Side-chain swaps in a nanobody against a PemK-like protein

A glutamate on an acidic helix of the target, the PemK-like protein from Natronococcus, sat at the centre of the site, where the starting nanobody's CDR1 and CDR2 loops converged. Every structure and outcome here came from computer prediction, with nothing measured in an assay.

Target sequence: MNEPFPRGAVVVSGDLVGSRSKRPFVLISTEAHPFYGEEYTAIPLTTTSRSAAFELTETRFREGGLPRRSYALPWNIATLKHEGVSTHAGTLTQEATETLVEQAIGYLREDPP

Starting nanobody: QVQLVESGGGLVQAGGSLRLSCAASGYTSSILSMGWYRQAPGKERELVAGIFLSSGRTYYADSVKGRFTISRDNAKNTVYLQMNSLKPEDTAVYYCAALNRHNLNAYYWGQGTQVTVSS

In silico complex, binder last:
């Protein structure tokens, strides 16, 4: 069994429930996840540019990358199984990961006063 | 649509302190984060510190941890960078930057403020 992928890892995987094809995701969960090392909370990537999407430029990776310009969709949250990950394509910088997570939280929680 | 104005730069001796301010105006209600970058002559612009305006969470470059503190005053749409124990290596133009939650792919930049640390 492989070690857990780091937070901010960009991986190619199927999701837990419905996808039969693999696609890239950014892992955003922490060691606090109740199934850490077995499952991850993740955000899917697309190659379609949208104004609200988070563009994964070269400067947003601290290692690796993707062959095509890709965009994370912070309003779209999925669960992945560790065993379903086929590729670790890269890892985002801390700034990029935290920015993506802050945006995702903003879609889920009403802003405090 | 967001304007950023820095202030507080200047000349200081090594070991001294400065406090930078960055005031945001215009369409400020959707700013996700604000922060500071710096650029020394012949070097690339690098992250110094950032703060998420809603949560207050902060992050810092390793080179400034323990010496610099970023903070916010949301009522004034302003962030501050308290720079302590300054070193000649901190000499740079410091730029305020902001990221709007509706366009995460483009930073707004201030015009920069010079910080010079003499030995």
């Amino acid at each position: 069994m492989n070690e857990p992928f780091p937070r901010g890892a960009v991986v190619v995987s199927g999701d837990l429930v419905g996808s039969r094809s693999k696609r890239p995701f950014v892992l955003i969960s922490t060691e606090a996840h109740p199934f850490y090392g077995e499952e991850y909370t993740a955000i899917p990537l697309t190659t379609t540019s949208r104004s609200a999407a988070f563009e994964l430029t070269e400067t947003r990776f601290r290692e690796g990358g993707l062959p095509r310009r890709s965009y994370a969709l912070p309003w779209n949250i999925a669960t992945l199984k560790h065993e379903g990950v086929s590729t670790h394509a890269g890892t985002l910088t801390q700034e990029a990961t935290e920015t993506l997570v802050e945006q995702a939280i903003g879609y889920l929680r009403e802003d405090p006063p | 649509q967001v304007q950023l104005v820095e202030s507080g730069g200047g000349l200081v001796q090594a070991g001294g302190s400065l406090r930078l301010s960055c005031a945001a105006s215009g369409y400020t209600s959707s700013i996700l984060s604000m922060g500071w970058y710096r650029q020394a002559p012949g070097k690339e612009r690098e992250l110094v510190a950032g703060i998420f305006l809603s949560s207050g969470r902060t992050y810092y470059a390793d080179s400034v941890k323990g010496r610099f503190t970023i903070s916010r005053d949301n009522a004034k749409n302003t962030v501050y960078l308290q720079m302590n124990s300054l070193k000649p290596e901190d000499t740079a133009v410091y730029y305020c930057a902001a990221l709007n939650r509706h366009n995460l792919n483009a930073y707004y930049w201030g015009q920069g403020t010079q910080v010079t640390v003499s030995s």

That glutamate was target E102. Numbering is sequential along each chain and follows no antibody scheme. Every swap was made in the binder, and each mutant was compared with the parent sequence, meaning the best design up to that point.

1. Y59→N + R101→Y + Y107→H changed two tyrosines touching target E95 and a CDR3 arginine with a backbone hydrogen bond to target Q103. Modelling suggested poorer binding. No reliable pose emerged, and the three swaps could not be judged separately.

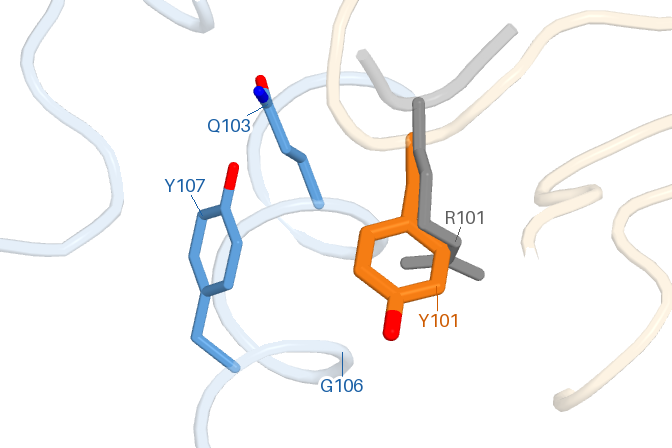
R101→Y beside target Q103, G106 and Y107, with the old side chain gray, the new one orange and the target's residues blue. Throughout, dashed lines are the polar contacts of just the one model drawn; the text counts only contacts that most of the models share.

2. L32→P replaced the CDR1 leucine resting against target E102. Predicted recognition was far poorer than in the parent sequence. The mutant could not be placed with confidence; proline may have both removed packing and distorted the loop.

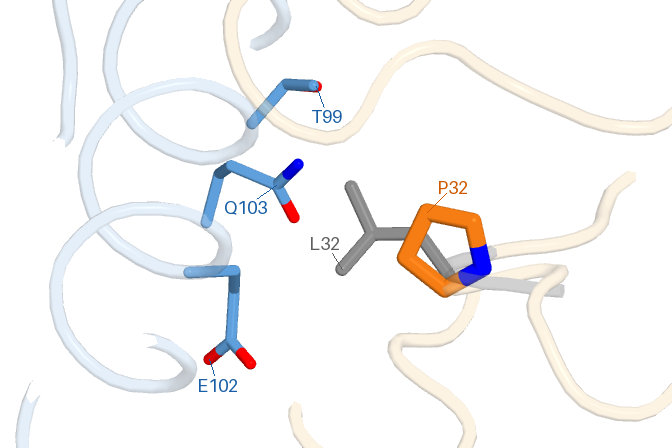
L32→P, laid onto the earlier design's pose, near target T99, E102 and Q103.

3. F52→V + R57→L altered CDR2, where F52 lay across target E98, T99 and E102, and R57 formed salt bridges with both glutamates. The mutant was expected to fall far behind the parent sequence. Its pose was uncertain, and losing either the ring or the charge could have contributed.

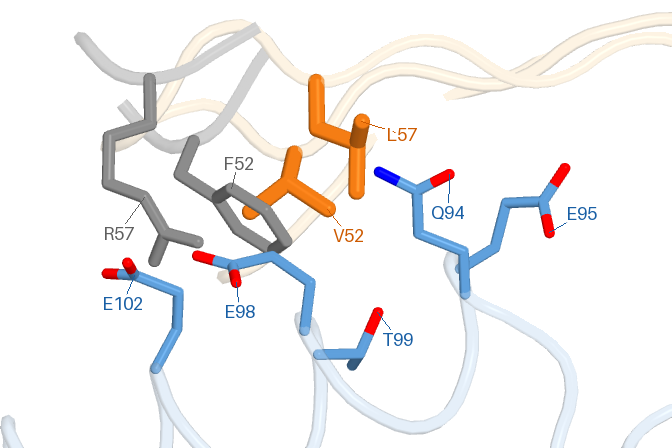
F52→V + R57→L with target E95, E98, T99 and E102.

4. S54→Y enlarged a CDR2 serine that only grazed target P112. The calculation suggested better binding, and this mutant became the parent sequence. Tyrosine lay against target R109 and hydrogen-bonded to it, probably reaching surface that serine was too short to cover.

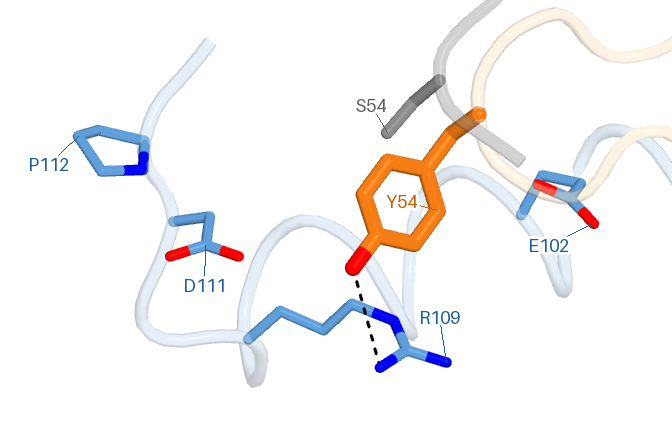
S54→Y among target E102, R109, D111 and P112.

5. F52→H changed the ring covering target E98, T99 and E102. Modelled recognition was far weaker than in the parent sequence. No dependable pose was found, but a smaller, more polar ring plausibly suited the carbon portions of those side chains less well.

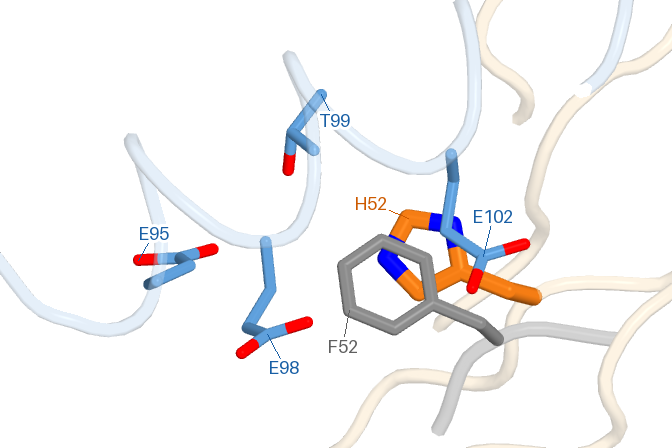
F52→H facing target E95, E98, T99 and E102.

6. S55→T + A106→Y swapped a CDR2 serine hydrogen-bonded to target E102 and a CDR3 alanine with no steady contact. The pair was predicted to trail the parent sequence. Without a trustworthy pose, contacts could not explain why.

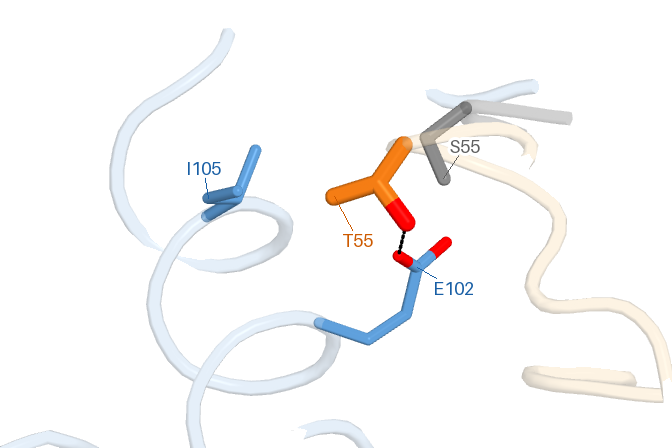
S55→T beside target E102 and I105.

7. S55→L + T58→I + Y107→W replaced the hydrogen-bond partners of target E102 and E95, along with T58, a CDR2 residue lacking stable contact. Modelling pointed to much poorer binding. Placement was unreliable, though the loss of hydroxyls facing the glutamates was one possible cause.

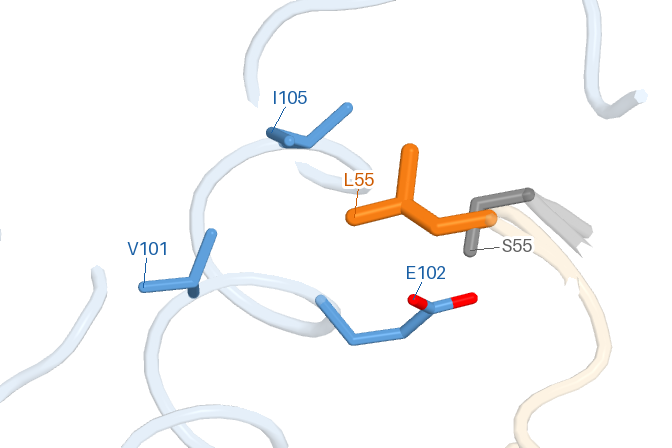
S55→L near target V101, E102 and I105.

8. L32→F + R57→I changed the leucine against target E102 and the arginine that paired with target E98 while lying near the like-charged target R7. Computed recognition was poorer than in the parent sequence. F32 touched target E102 and Q103, while I57 only brushed E102. Binder Y59 and Y60 gained contacts, but CDR3 lost hydrogen bonds to target Q103 and A53, suggesting that the binder had shifted.

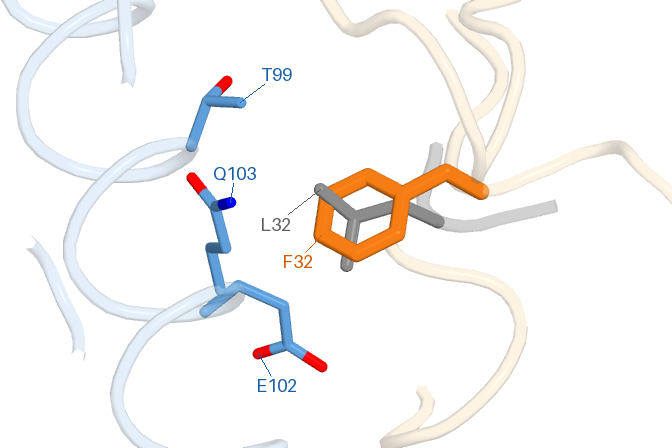
L32→F with target T99, E102 and Q103.

9. L53→F altered a CDR2 leucine that had no lasting contact. The mutant was expected to come out about level with the parent sequence, which was retained. F53 met target P113 and made a backbone hydrogen bond to target E102, and binder L32 and Y54 also gained contacts. Extra contacts alone did not ensure a better prediction.

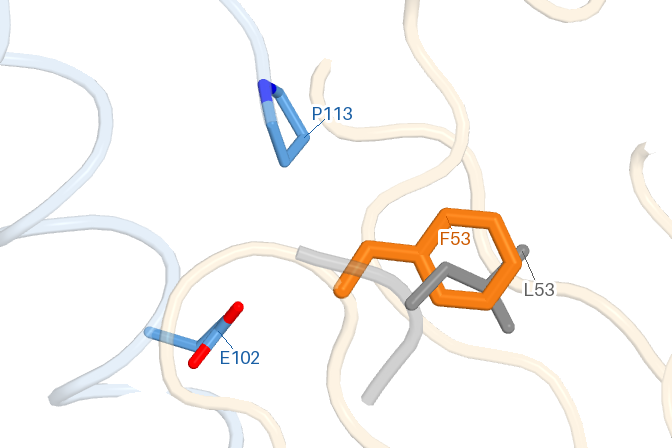
L53→F beside target E102 and P113.

10. L53→F + S55→T + L104→I changed that same leucine, the serine bonded to target E102, and a CDR3 leucine touching target F54, Q103 and R60. Modelling suggested better binding, and all three swaps entered the parent sequence. Binder F53, Y54 and T55 made backbone hydrogen bonds to target E102, and I104 added packing against target T99, although binder L47 and R101 lost contacts. Since L53→F alone was neutral, the gain probably needed one or both of its companions.

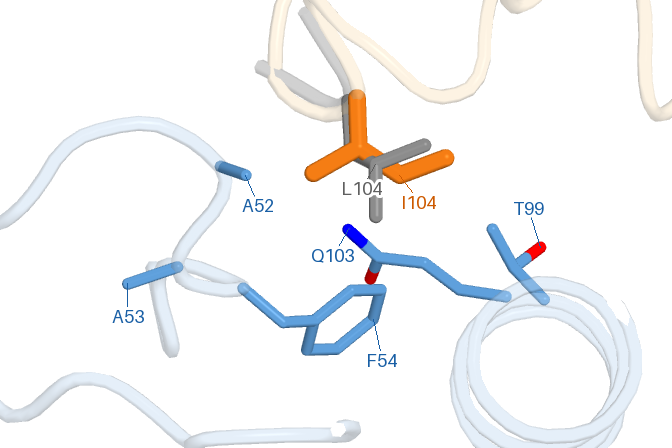
L104→I among target A52, A53, F54, T99 and Q103.

11. F52→D replaced the ring that now spanned target E95, E98, T99 and E102. Predicted recognition fell far below that of the parent sequence. No convincing pose remained; aspartate presumably gave up the packing and brought negative charge to an already acidic patch.

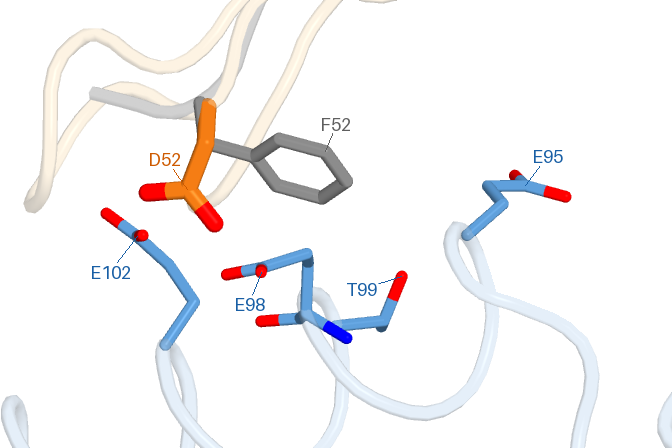
F52→D, laid onto the earlier design's pose, facing target E95, E98, T99 and E102.

12. L32→A shortened the leucine lying against target E102 and Q103. The mutant was predicted to finish far behind the parent sequence. Alanine scarcely reached E102, and binder F53 and Y54 lost contacts with the target's tail, D111 to P113. The leucine therefore seemed to support CDR2 as well as supply its own packing.

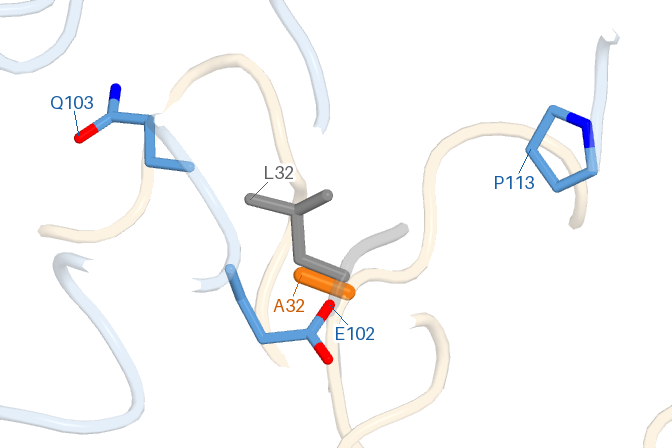
L32→A near target E102, Q103 and P113.

13. F52→L + Y54→S + R57→K changed the ring on the target helix, the tyrosine stretching from target E102 to the tail, and the salt-bridge partner of target E98. The calculation indicated much poorer binding. The pose was unresolved; as lysine kept the charge, the loss of two aromatic rings was a plausible but unproven cause.

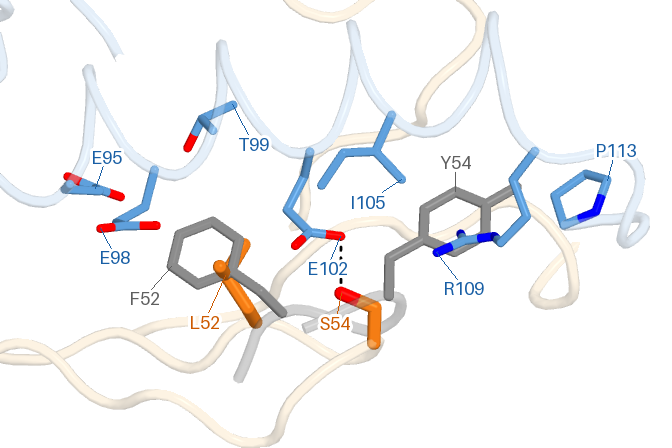
F52→L + Y54→S with target E98, T99, E102, R109 and P113.

14. R57→I + Y107→R swapped the arginine paired with target E98 and the CDR3 tyrosine hydrogen-bonded to target E95. Predicted recognition improved, and both swaps joined the parent sequence. I57 hardly touched E98, while R107 formed a salt bridge with E95. Positive charge may have been better placed there than near target R7, though neither swap was tried alone.

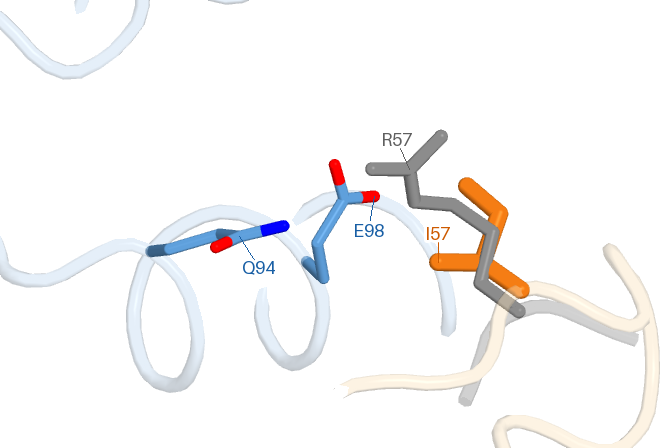
R57→I beside target Q94 and E98.

15. L32→E + F53→E replaced the leucine against target E102 and Q103 and the phenylalanine contacting target E102 and P113. The mutant was expected to lag far behind the parent sequence. It had no reliable pose, perhaps because the acidic site repelled the added carboxylates.

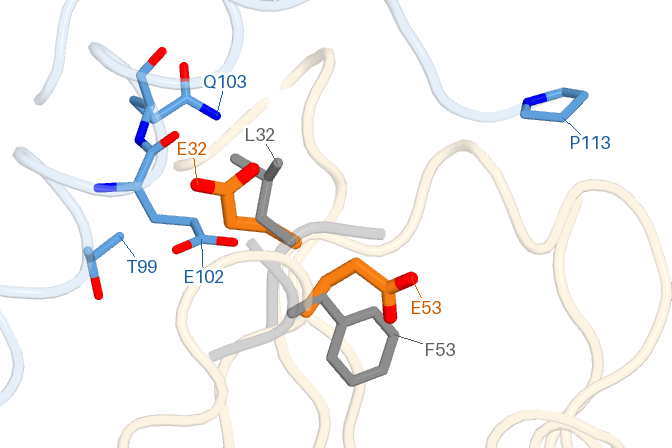
L32→E + F53→E near target T99, E102, Q103 and P113.

16. F52→W enlarged the ring over target E98, T99 and E102. Modelling suggested far poorer binding. Tryptophan nevertheless lay against target E95, E98 and E102 and hydrogen-bonded to T99. These contacts did not explain the drop, although the extra bulk may have fitted badly.

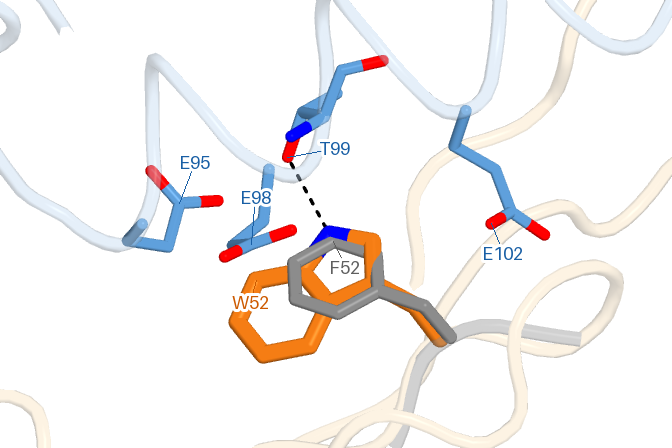
F52→W facing target E95, E98, T99 and E102.

17. I31→L + Y54→S + I104→L changed a CDR1 residue grazing target P113, the tyrosine spanning the target's helix and tail, and the isoleucine against target F54, T99 and Q103. Computed recognition was much poorer than in the parent sequence. L31 made no steady contact, S54 hydrogen-bonded to target E102 and R109 without the ring's packing, and L104 lost target T99. Binder R101 regained target Q103, but binder F53 and R72 released P113. Lost packing probably outweighed the new hydrogen bonds.

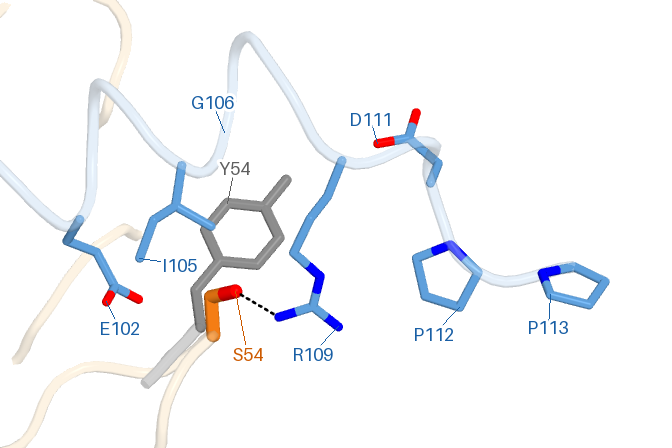
Y54→S among target E102, I105, G106, R109 and D111 to P113.

18. Y59→K replaced a CDR2 tyrosine that both leaned on target E95 and hydrogen-bonded to it. The mutant was predicted to land far behind the parent sequence. Its placement was uncertain, but a complementary charge apparently could not substitute for the ring and hydroxyl.

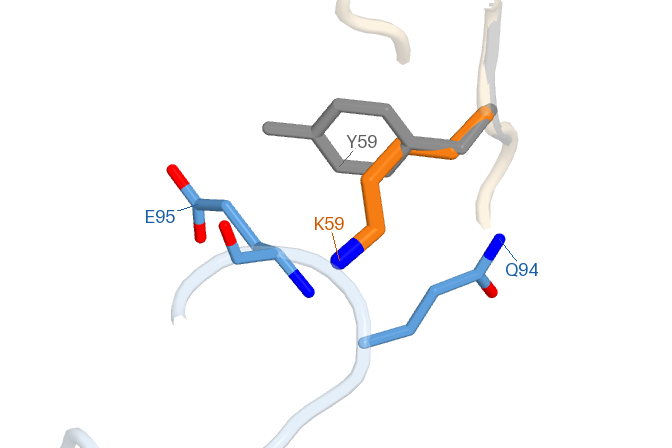
Y59→K, laid onto the earlier design's pose, beside target Q94 and E95.

19. F52→L + Y54→N changed the ring over target E98, T99 and E102 and the tyrosine reaching the target's tail. The calculation suggested much weaker binding. No firm pose emerged; the smaller side chains probably could not cover the same surface.

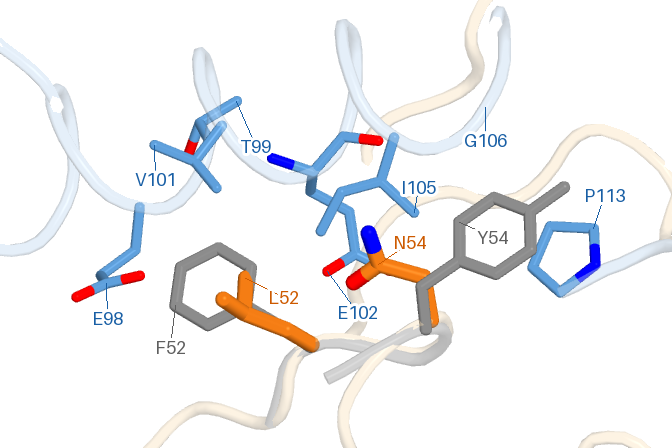
F52→L + Y54→N, laid onto the earlier design's pose, near target E98, T99, E102, I105 and P113.

The best design overall was mutant 14, which carried L53→F + S54→Y + S55→T + R57→I + L104→I + Y107→R. It was predicted to bind far better than the starting nanobody, with moderate confidence in its modelled interface.

Final nanobody: QVQLVESGGGLVQAGGSLRLSCAASGYTSSILSMGWYRQAPGKERELVAGIFFYTGITYYADSVKGRFTISRDNAKNTVYLQMNSLKPEDTAVYYCAALNRHNINARYWGQGTQVTVSS

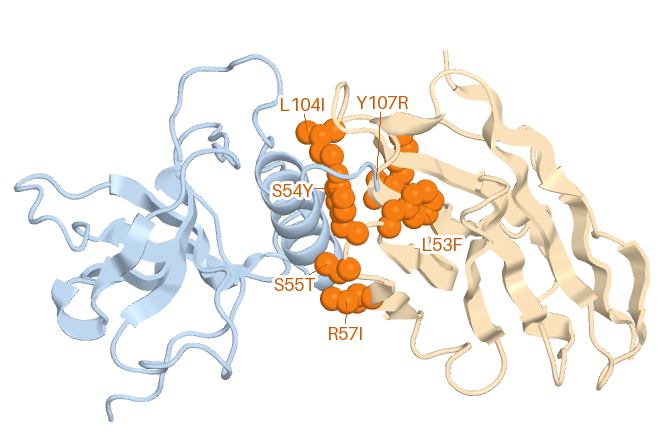
The whole final complex, with the target pale blue, the binder pale orange and the side chains that differ from the start as orange spheres.

The predictions favored a binder that covered the acidic helix with well-fitted nonpolar side chains while offering hydrogen bonds to its glutamates. Around target E102, that meant leucine at binder position 32, phenylalanine at 52, and backbone hydrogen bonds from 53 to 55. Tyrosine at 54, the only swap to improve the prediction alone, extended the interface toward the target's tail. Target E95 was met by binder Y59 and R107, while binder I104 and N105 held the target's A53 to E55 loop and R60. Binder F53, T55, I57, I104 and R107 were favored only in combinations.

The predictions argued against shrinking binder L32 or making it proline, replacing F52 even with another ring, giving up the tyrosines at 54 and 59, and placing acidic side chains opposite the target's glutamates.